Student: The target is a TraR/DksA family transcriptional regulator from a Verrucomicrobiota bacterium: MKPAPNAIPSKWAWHHRTLLRLRKDLLKARDEHEHAARVPHERGGADLLDVAEDEVELRTLRAEMAQEDTELGEIEAALKRLQKGTYGICEVTGEPIAEARLRALPWTRLSKNAAVRLERANGRRPA

The starting binder is a nanobody: QVQLVESGGGVVQAGGSLRLSCAASGSINKNSQVAWYRQAPGNVRRLVAAIILRYGITNYEDSVRGRFTISRDNAENTVSLQMNSLKPEDTAIYYCNVVKITLAFGIVEESWGQGTQVTVSS

Predicted structure:
């Protein structure tokens, strides 16, 4: 494993620290959900209501872990962009991402306009 | 999507405290970030504090870390900003912001309050 050879530019120092903190906290949440999914449920009985409630709880935990894995992936990608020197550039348009947007969403790879356009193309913008 | 109303602003002497509240008209989606921004005269609006509701993970600008606390009150469907050790530099209009976050695309829906004035006199 090679360490990153370049220092993070000072303009991005806050973003770098913030992404590292987010990663740490999200890994903790992920580990807690993974543990909860493996702990046997103490509700007794074999009736169908108890089984259905346990299944719903496990599905909820699995959905949360899947979302956490996706979020961790985006955080890792943002950290790589910092190391490569491409952080803060919209991947769709090549334009700089607004500084205020990066402060609020340090993991983002897209400008606001690009993100809205892609959400419309994917059908994720309800009326 | 949701309507946001800020309250709790006012005039306070340096060293004092204020608690801002942001009330939502409807349920705030668990996959949302709630944030407080501020805008001083002649300046751009800047992030002060944010909370990612799913995890309760908070983030603060360096200038307010240790003095301000963002928190959620689930019973009231509100998010609050406790501001201690206020300085004249904290004088600004404070805005509440709610965004829905899609992890691949960033912000897709965003709501803003109308703002509440905080004035810190020396």
């Amino acid at each position: 494993m090679k360490p990153a050879p370049n220092a993070i530019p000072s303009k991005w120092a806050w973003h770098h620290r913030t992404l590292l903190r987010l990663r740490k906290d999200l890994l903790k949440a992920r580990d807690e959900h993974e543990h909860a999914a493996r702990v046997p449920h103490e509700r007794g009985g074999a009736d169908l209501l108890d089984v259905a409630e346990d299944e719903v709880e496990l599905r909820t935990l699995r959905a949360e872990m899947a979302q956490e894995d996706t979020e961790l992936g985006e955080i890792e990608a943002a950290l790589k962009r910092l190391q490569k020197g491409t952080y803060g550039i919209c991947e769709v348009t090549g334009e700089p991402i607004a500084e205020a947007r990066l402060r609020a969403l340090p993991w983002t790879r897209l400008s606001k306009n690009a993100a809205v356009r892609l959400e419309r193309a994917n059908g994720r913008r309800p009326a | 999507q949701v309507q946001l109303v800020e309250s709790g602003g006012g005039v306070v002497q340096a060293g004092g405290s204020l608690r801002l509240s942001c009330a939502a008209s409807g349920s705030i989606n668990k996959n949302s970030q709630v944030a407080w921004y501020r805008q001083a005269p002649g300046n751009v609006r800047r992030l002060v504090a944010a909370i990612i509701l799913r995890y309760g993970i908070t983030n603060y600008e360096d200038s307010v870390r240790g003095r301000f606390t963002i928190s959620r009150d689930n019973a009231e469907n509100t998010v609050s900003l406790q501001m201690n050790s206020l300085k004249p530099e904290d004088t600004a209009i404070y805005y509440c912001n709610v965004v829905k976050i899609t992890l691949a695309f960033g912000i897709v829906e965003e709501s803003w309050g109308q703002g509440t004035q905080v004035t810190v006199s020396s």

Where do they meet?

Tutor: At a mostly helical site, where the target offers hydrophobic side chains such as L26, L105 and W107 beside the acids E64, E71 and E119. All three CDR loops and part of the nanobody's framework touch it. Numbering is sequential along each chain, not an antibody scheme. Every structure and outcome here comes from computation rather than measurement. Each variant is built on and compared with the reference, the best design so far.

Student: What does Y55N/I57Y do in CDR2?

Tutor: Binder Y55 rests against target L26, E68 and E71 and hydrogen-bonds to E71, while I57 touches target D25. The pair is predicted to diminish binding. No reliable placement emerges; asparagine may be too short to reach E71, but either edit could be responsible.

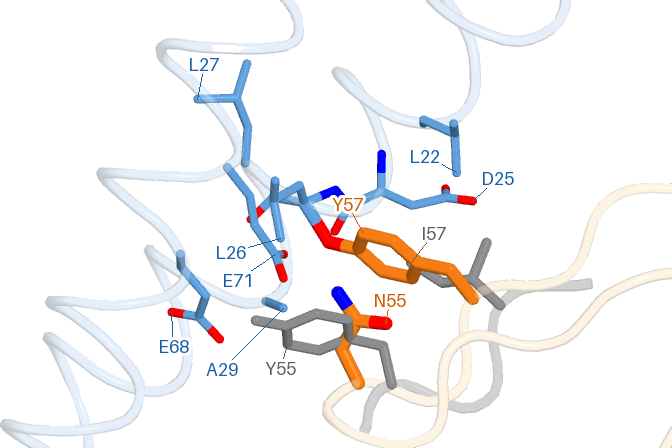
Y55N/I57Y near target D25, L26, E68 and E71, with old side chains gray, new ones orange and target residues blue. Each close-up shows one of several predicted models, with close polar atoms joined by dashes; a bond that most other predictions lack is treated as absent in the text.

Student: And T102Y/F105R, in CDR3?

Tutor: T102 hydrogen-bonds to target E119, and F105 lies against target L110, L118 and E119. This variant is less likely to bind, by the model. Its position is uncertain, though a charged arginine plausibly suits those leucines poorly.

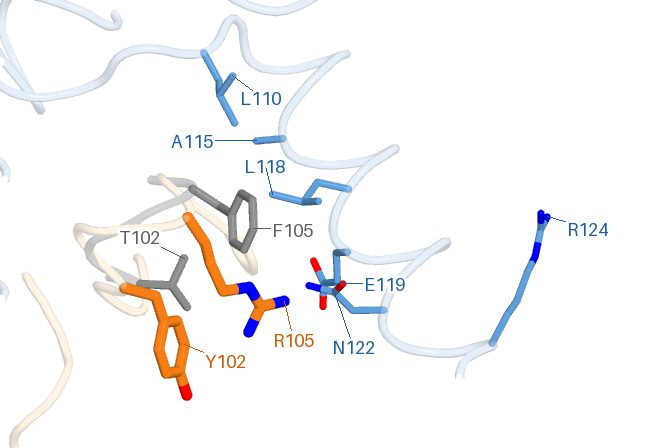
T102Y/F105R beside target L110, L118 and E119.

Student: What about N31L/T102P?

Tutor: N31, in CDR1, only grazes target Q67, and T102 has its bond to E119. Predicted binding diminishes, with no dependable structure to inspect. Proline lacks threonine's hydroxyl and constrains the backbone, but its effect can't be separated from that of N31L.

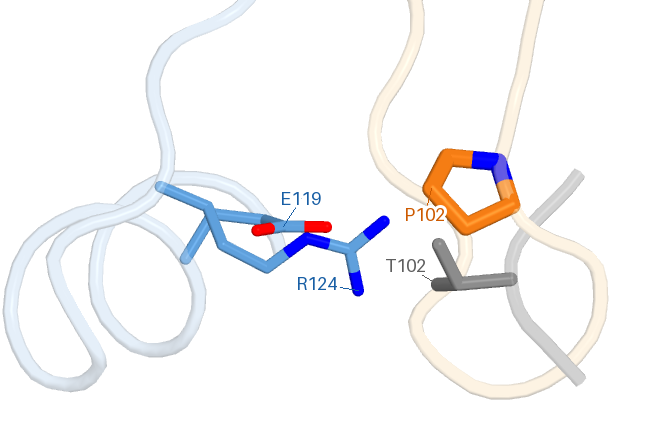
T102P with target E119 and R124.

Student: What happens with I101L?

Tutor: I101, in CDR3, sits against target W107. The edit is predicted to boost binding, so it enters the reference. Leucine touches the same tryptophan, while binder E61 loses its salt bridge to target R103 and binder V108 eases off E119. These contacts don't explain the gain.

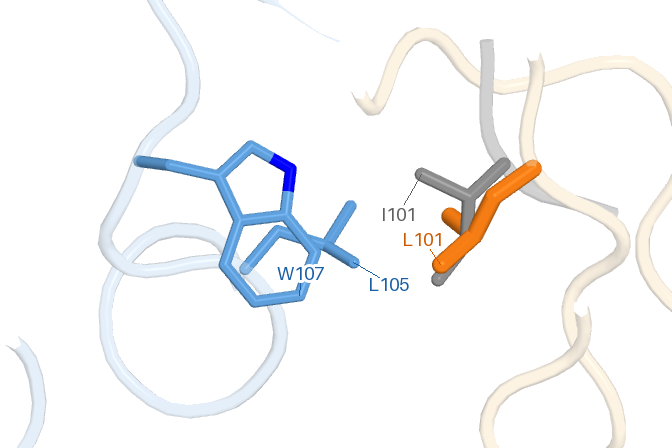
I101L next to target L105 and W107.

Student: How does R54Q/N59Q fare?

Tutor: In CDR2, R54 forms a salt bridge with target E64 and a hydrogen bond with Q67, and N59 touches target W14 and T18. By the model, the variant is far less likely to bind, and it can't be placed with confidence. Removing a positive charge beside an acidic helix may contribute.

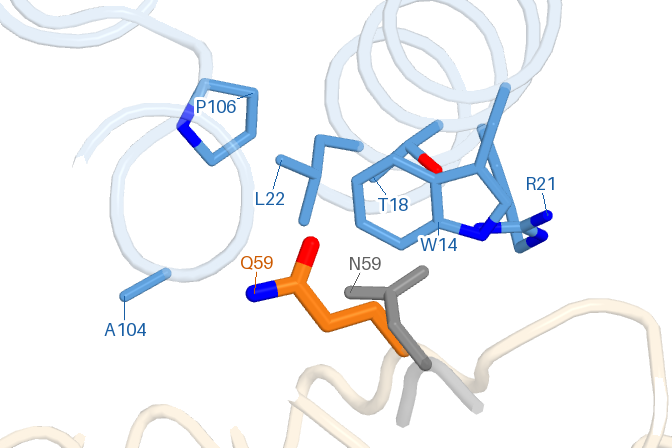
N59Q among target W14, T18, R21 and L22.

Student: And Y55S/A104V?

Tutor: Y55 still spans target L26, E68 and E71, while the binder's A104, in CDR3, brushes target T70 and E74. The pair is predicted to diminish binding sharply. The geometry is unresolved, but serine probably can't cover what tyrosine does, and valine may add its own cost.

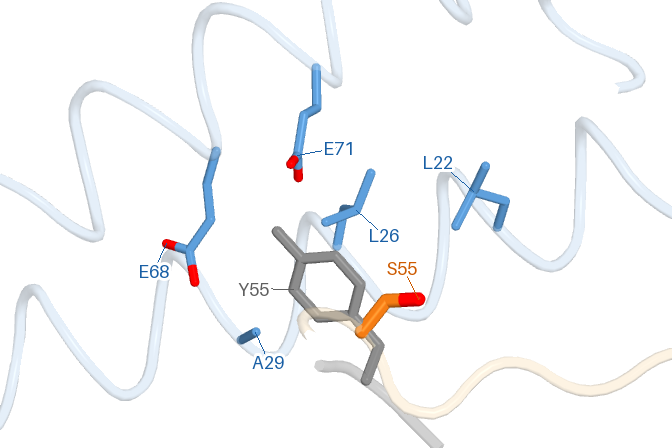
Y55S facing target L26, A29, E68 and E71.

Student: What does Q33S do by itself?

Tutor: Q33, in CDR1, hydrogen-bonds to the backbone of target A104. With serine, the model finds binding less likely. The nanobody sits differently, and S33 touches and hydrogen-bonds to target R103 instead. Glutamine's reach may help hold the original arrangement.

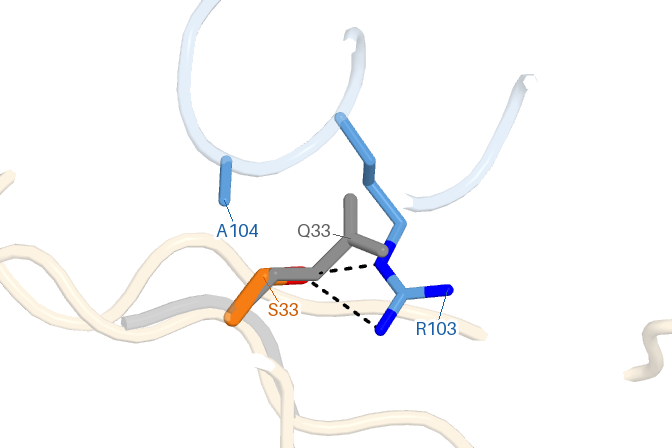
Q33S near target R103 and A104, with the old binder laid onto the new pose.

Student: What about I107G/V108I?

Tutor: In CDR3, I107 leans on target L105, and V108 hardly reaches target E119. These edits are predicted to boost binding greatly, and both join I101L in the reference. G107 makes a backbone hydrogen bond to target R101, I108 settles against target A115, V116 and E119, and binder E61 regains its salt bridge. Glycine may let the loop bend so that the larger isoleucine meets the helix, though neither edit is tested alone.

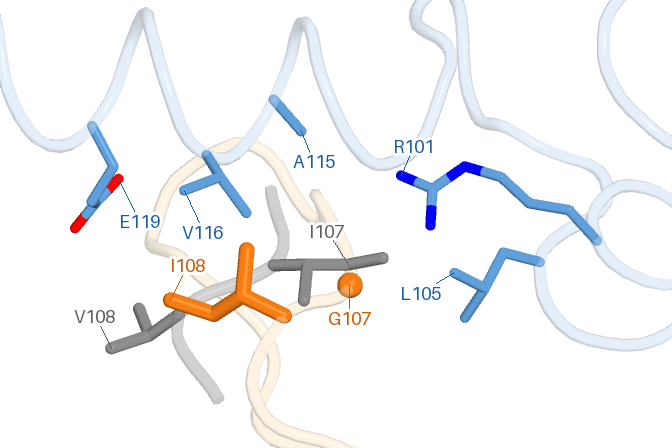
I107G/V108I with target R101, L105, A115, V116 and E119.

Student: And Q33M/I57K?

Tutor: Q33 has its bond to the target backbone, and I57 now lies along target L22, D25 and L26. Binding becomes much less likely, by the model, and no trustworthy complex results. Methionine can't donate that hydrogen bond, and lysine brings charge toward leucines; either could matter.

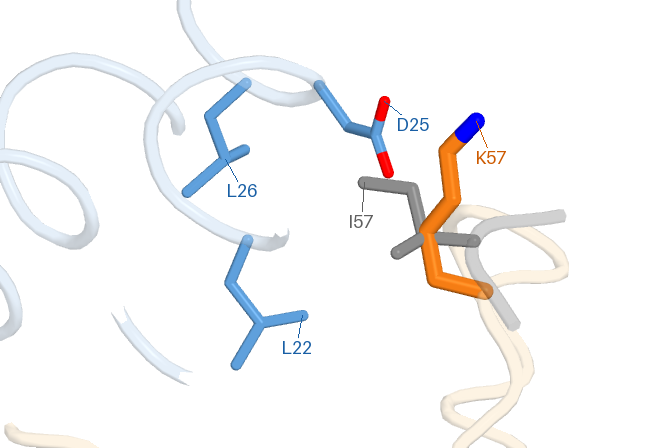
I57K beside target L22, D25 and L26.

Student: How about N31F/Y55N?

Tutor: In this reference N31 hydrogen-bonds to target Q67, and Y55 to target E71. Predicted binding falls steeply. The new contacts can't be read reliably, but the pair may give up both polar links to that helix.

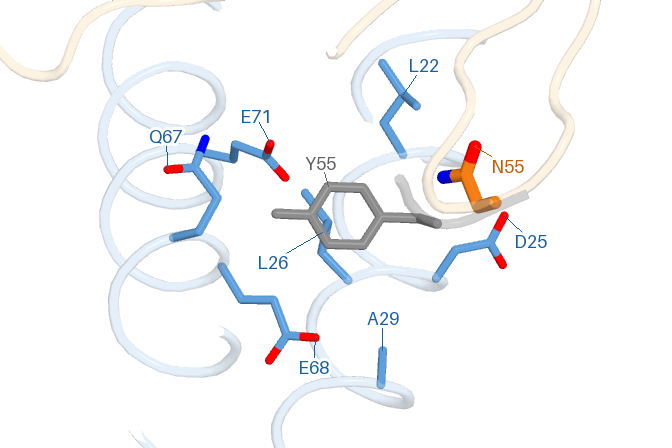
Y55N near target L26, Q67, E68 and E71.

Student: What does V99F/G106V do?

Tutor: Both are in CDR3, where V99 has no consistent partner and G106 just skims target W107. The variant is more likely to bind, by the model, and becomes the reference. F99 reaches target A104 and L105, and V106 meets target L110 and A115. In the framework, Y37 gains a hydrogen bond to the backbone of target A100, and L47 meets target R103 and A104. Binder N31 and R54 lose contacts with Q67, and I57 leaves L26. Together, the larger side chains probably cover enough hydrophobic surface to outweigh that.

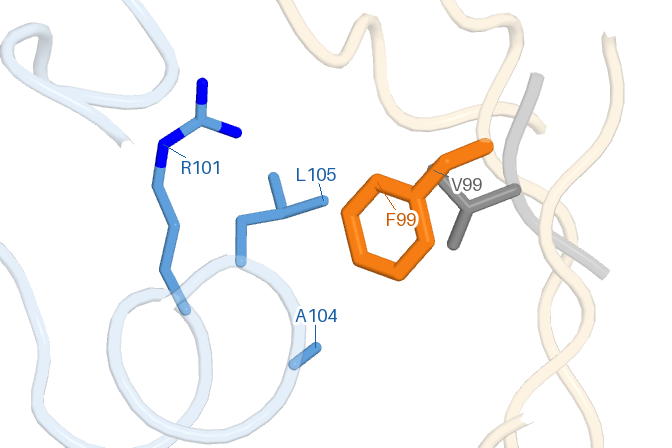
V99F with target R101, A104 and L105.

Student: And Y55F?

Tutor: Y55 now touches target L26, A29, E68 and E71, still hydrogen-bonding to E71. Removing its hydroxyl is predicted to diminish binding. F55 lies against target L22 and L26 instead, and the framework loosens at target A100 and A104, although binder R54 gains a salt bridge to E71. This suggests that a polar link from position 55 to E71 matters.

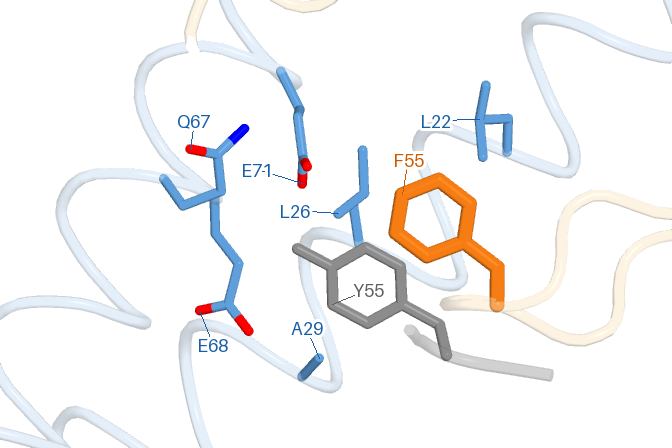
Y55F among target L22, L26, E68 and E71.

Student: What about Y55H?

Tutor: It replaces the same tyrosine, with the same partners. Predicted binding is essentially unchanged, and the reference keeps Y55. Histidine touches L26 and hydrogen-bonds to E71, so a smaller ring seems adequate if it preserves that link.

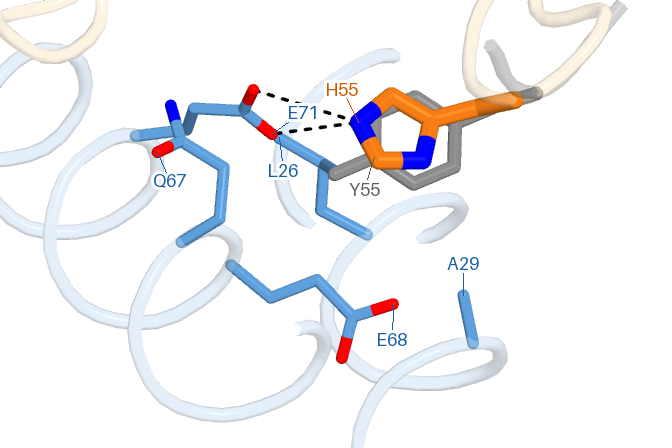
Y55H near target L26, A29 and E71.

Student: And Y55R/K100R?

Tutor: Y55 has those same contacts, and K100, in CDR3, forms a salt bridge with target E119. The model finds this variant about as likely to bind, so the reference stands. R100 keeps its bridge, and R55 pairs with target E64, E68 and E71. Those attractions may be offset by its leaving L26 and A29, and by lost framework contacts at target A100 and A104.

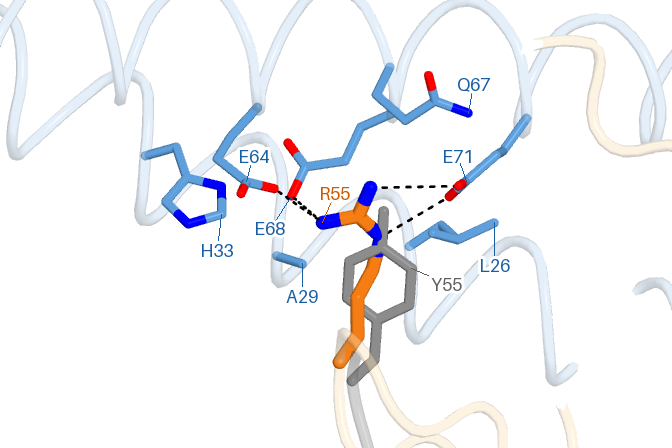
Y55R with target L26, E64, E68 and E71.

Student: How does N59H/F105I fare?

Tutor: N59 touches target T18. F105 has different neighbours than at the start: it nestles among target E71, E74, I75 and W107, with a backbone hydrogen bond to W107. The pair is predicted to diminish binding greatly. H59 adds target W14, while I105 keeps E71 and W107 but loses E74 and I75, and binder Y37 loses its hydrogen bond. Isoleucine may underfill the ring's space, though histidine could share the blame.

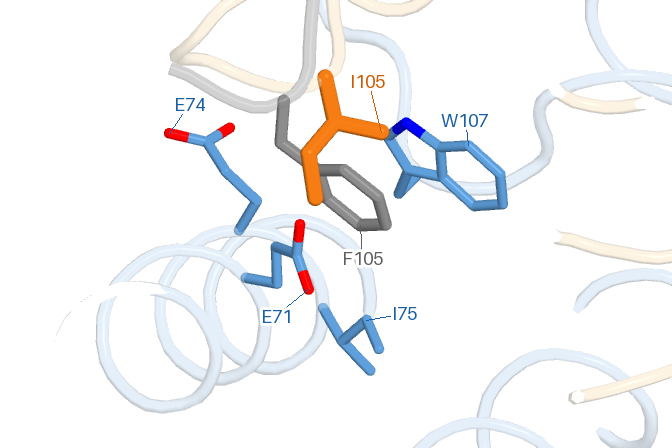
F105I among target E71, E74, I75 and W107.

Student: And L103M/G107T?

Tutor: In CDR3, L103 lightly brushes target Q67 and T70, and G107 has its backbone bond to target R101. By the model, this variant is far less likely to bind. M103 rests on Q67, while T107 touches target L105 without the R101 bond, much as isoleucine does there. A branched side chain may prevent the loop shape glycine allows, but the methionine's part is unknown.

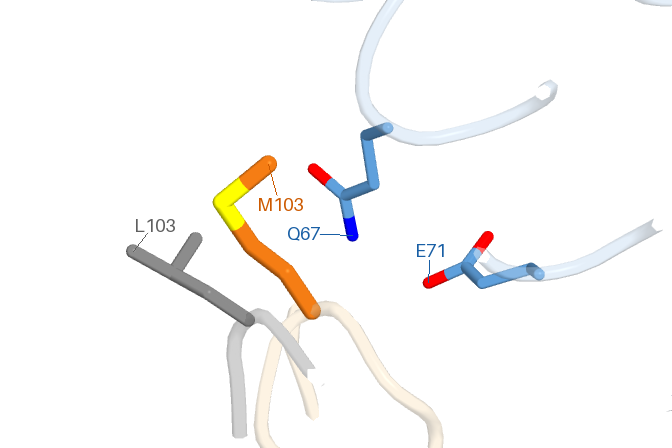
L103M beside target Q67 and E71.

Student: Which design comes out best overall?

Tutor: The one carrying V99F/I101L/G106V/I107G/V108I, all in CDR3. Its interface is confidently predicted, and by the model it is far more likely to bind than the start: QVQLVESGGGVVQAGGSLRLSCAASGSINKNSQVAWYRQAPGNVRRLVAAIILRYGITNYEDSVRGRFTISRDNAENTVSLQMNSLKPEDTAIYYCNVFKLTLAFVGIEESWGQGTQVTVSS

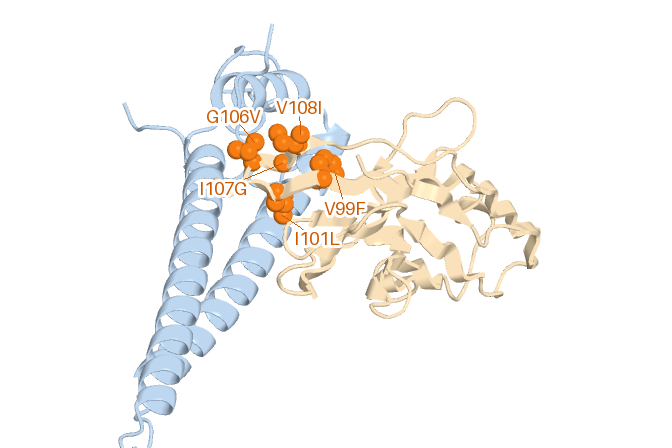
The whole final complex, with the target pale blue, the binder pale orange and side chains that differ from the start as orange spheres.

Student: So what does this target want from a binder?

Tutor: The predictions favor a CDR3 that lays hydrophobic side chains across the site: F99 on target A104 and L105, V106 and I108 around target A115, and the F105 ring by target I75 and W107. They prefer leucine to isoleucine at binder position 101, and glycine at 107, where the backbone bonds to target R101. Most of that evidence comes from paired edits, so individual shares are uncertain.

At binder position 55, they favor a side chain long and polar enough to engage target E71: tyrosine, histidine or, alongside K100R, arginine. The best design also keeps Q33 reaching the target backbone, and the positive charges of R54 and K100 facing target E64 and E119.

They disfavor phenylalanine at binder position 55 and serine at 33. Less certainly, they argue against short side chains at 55, losing the charge at 54, lysine at 57, replacing the ring at 105 and branching at 107.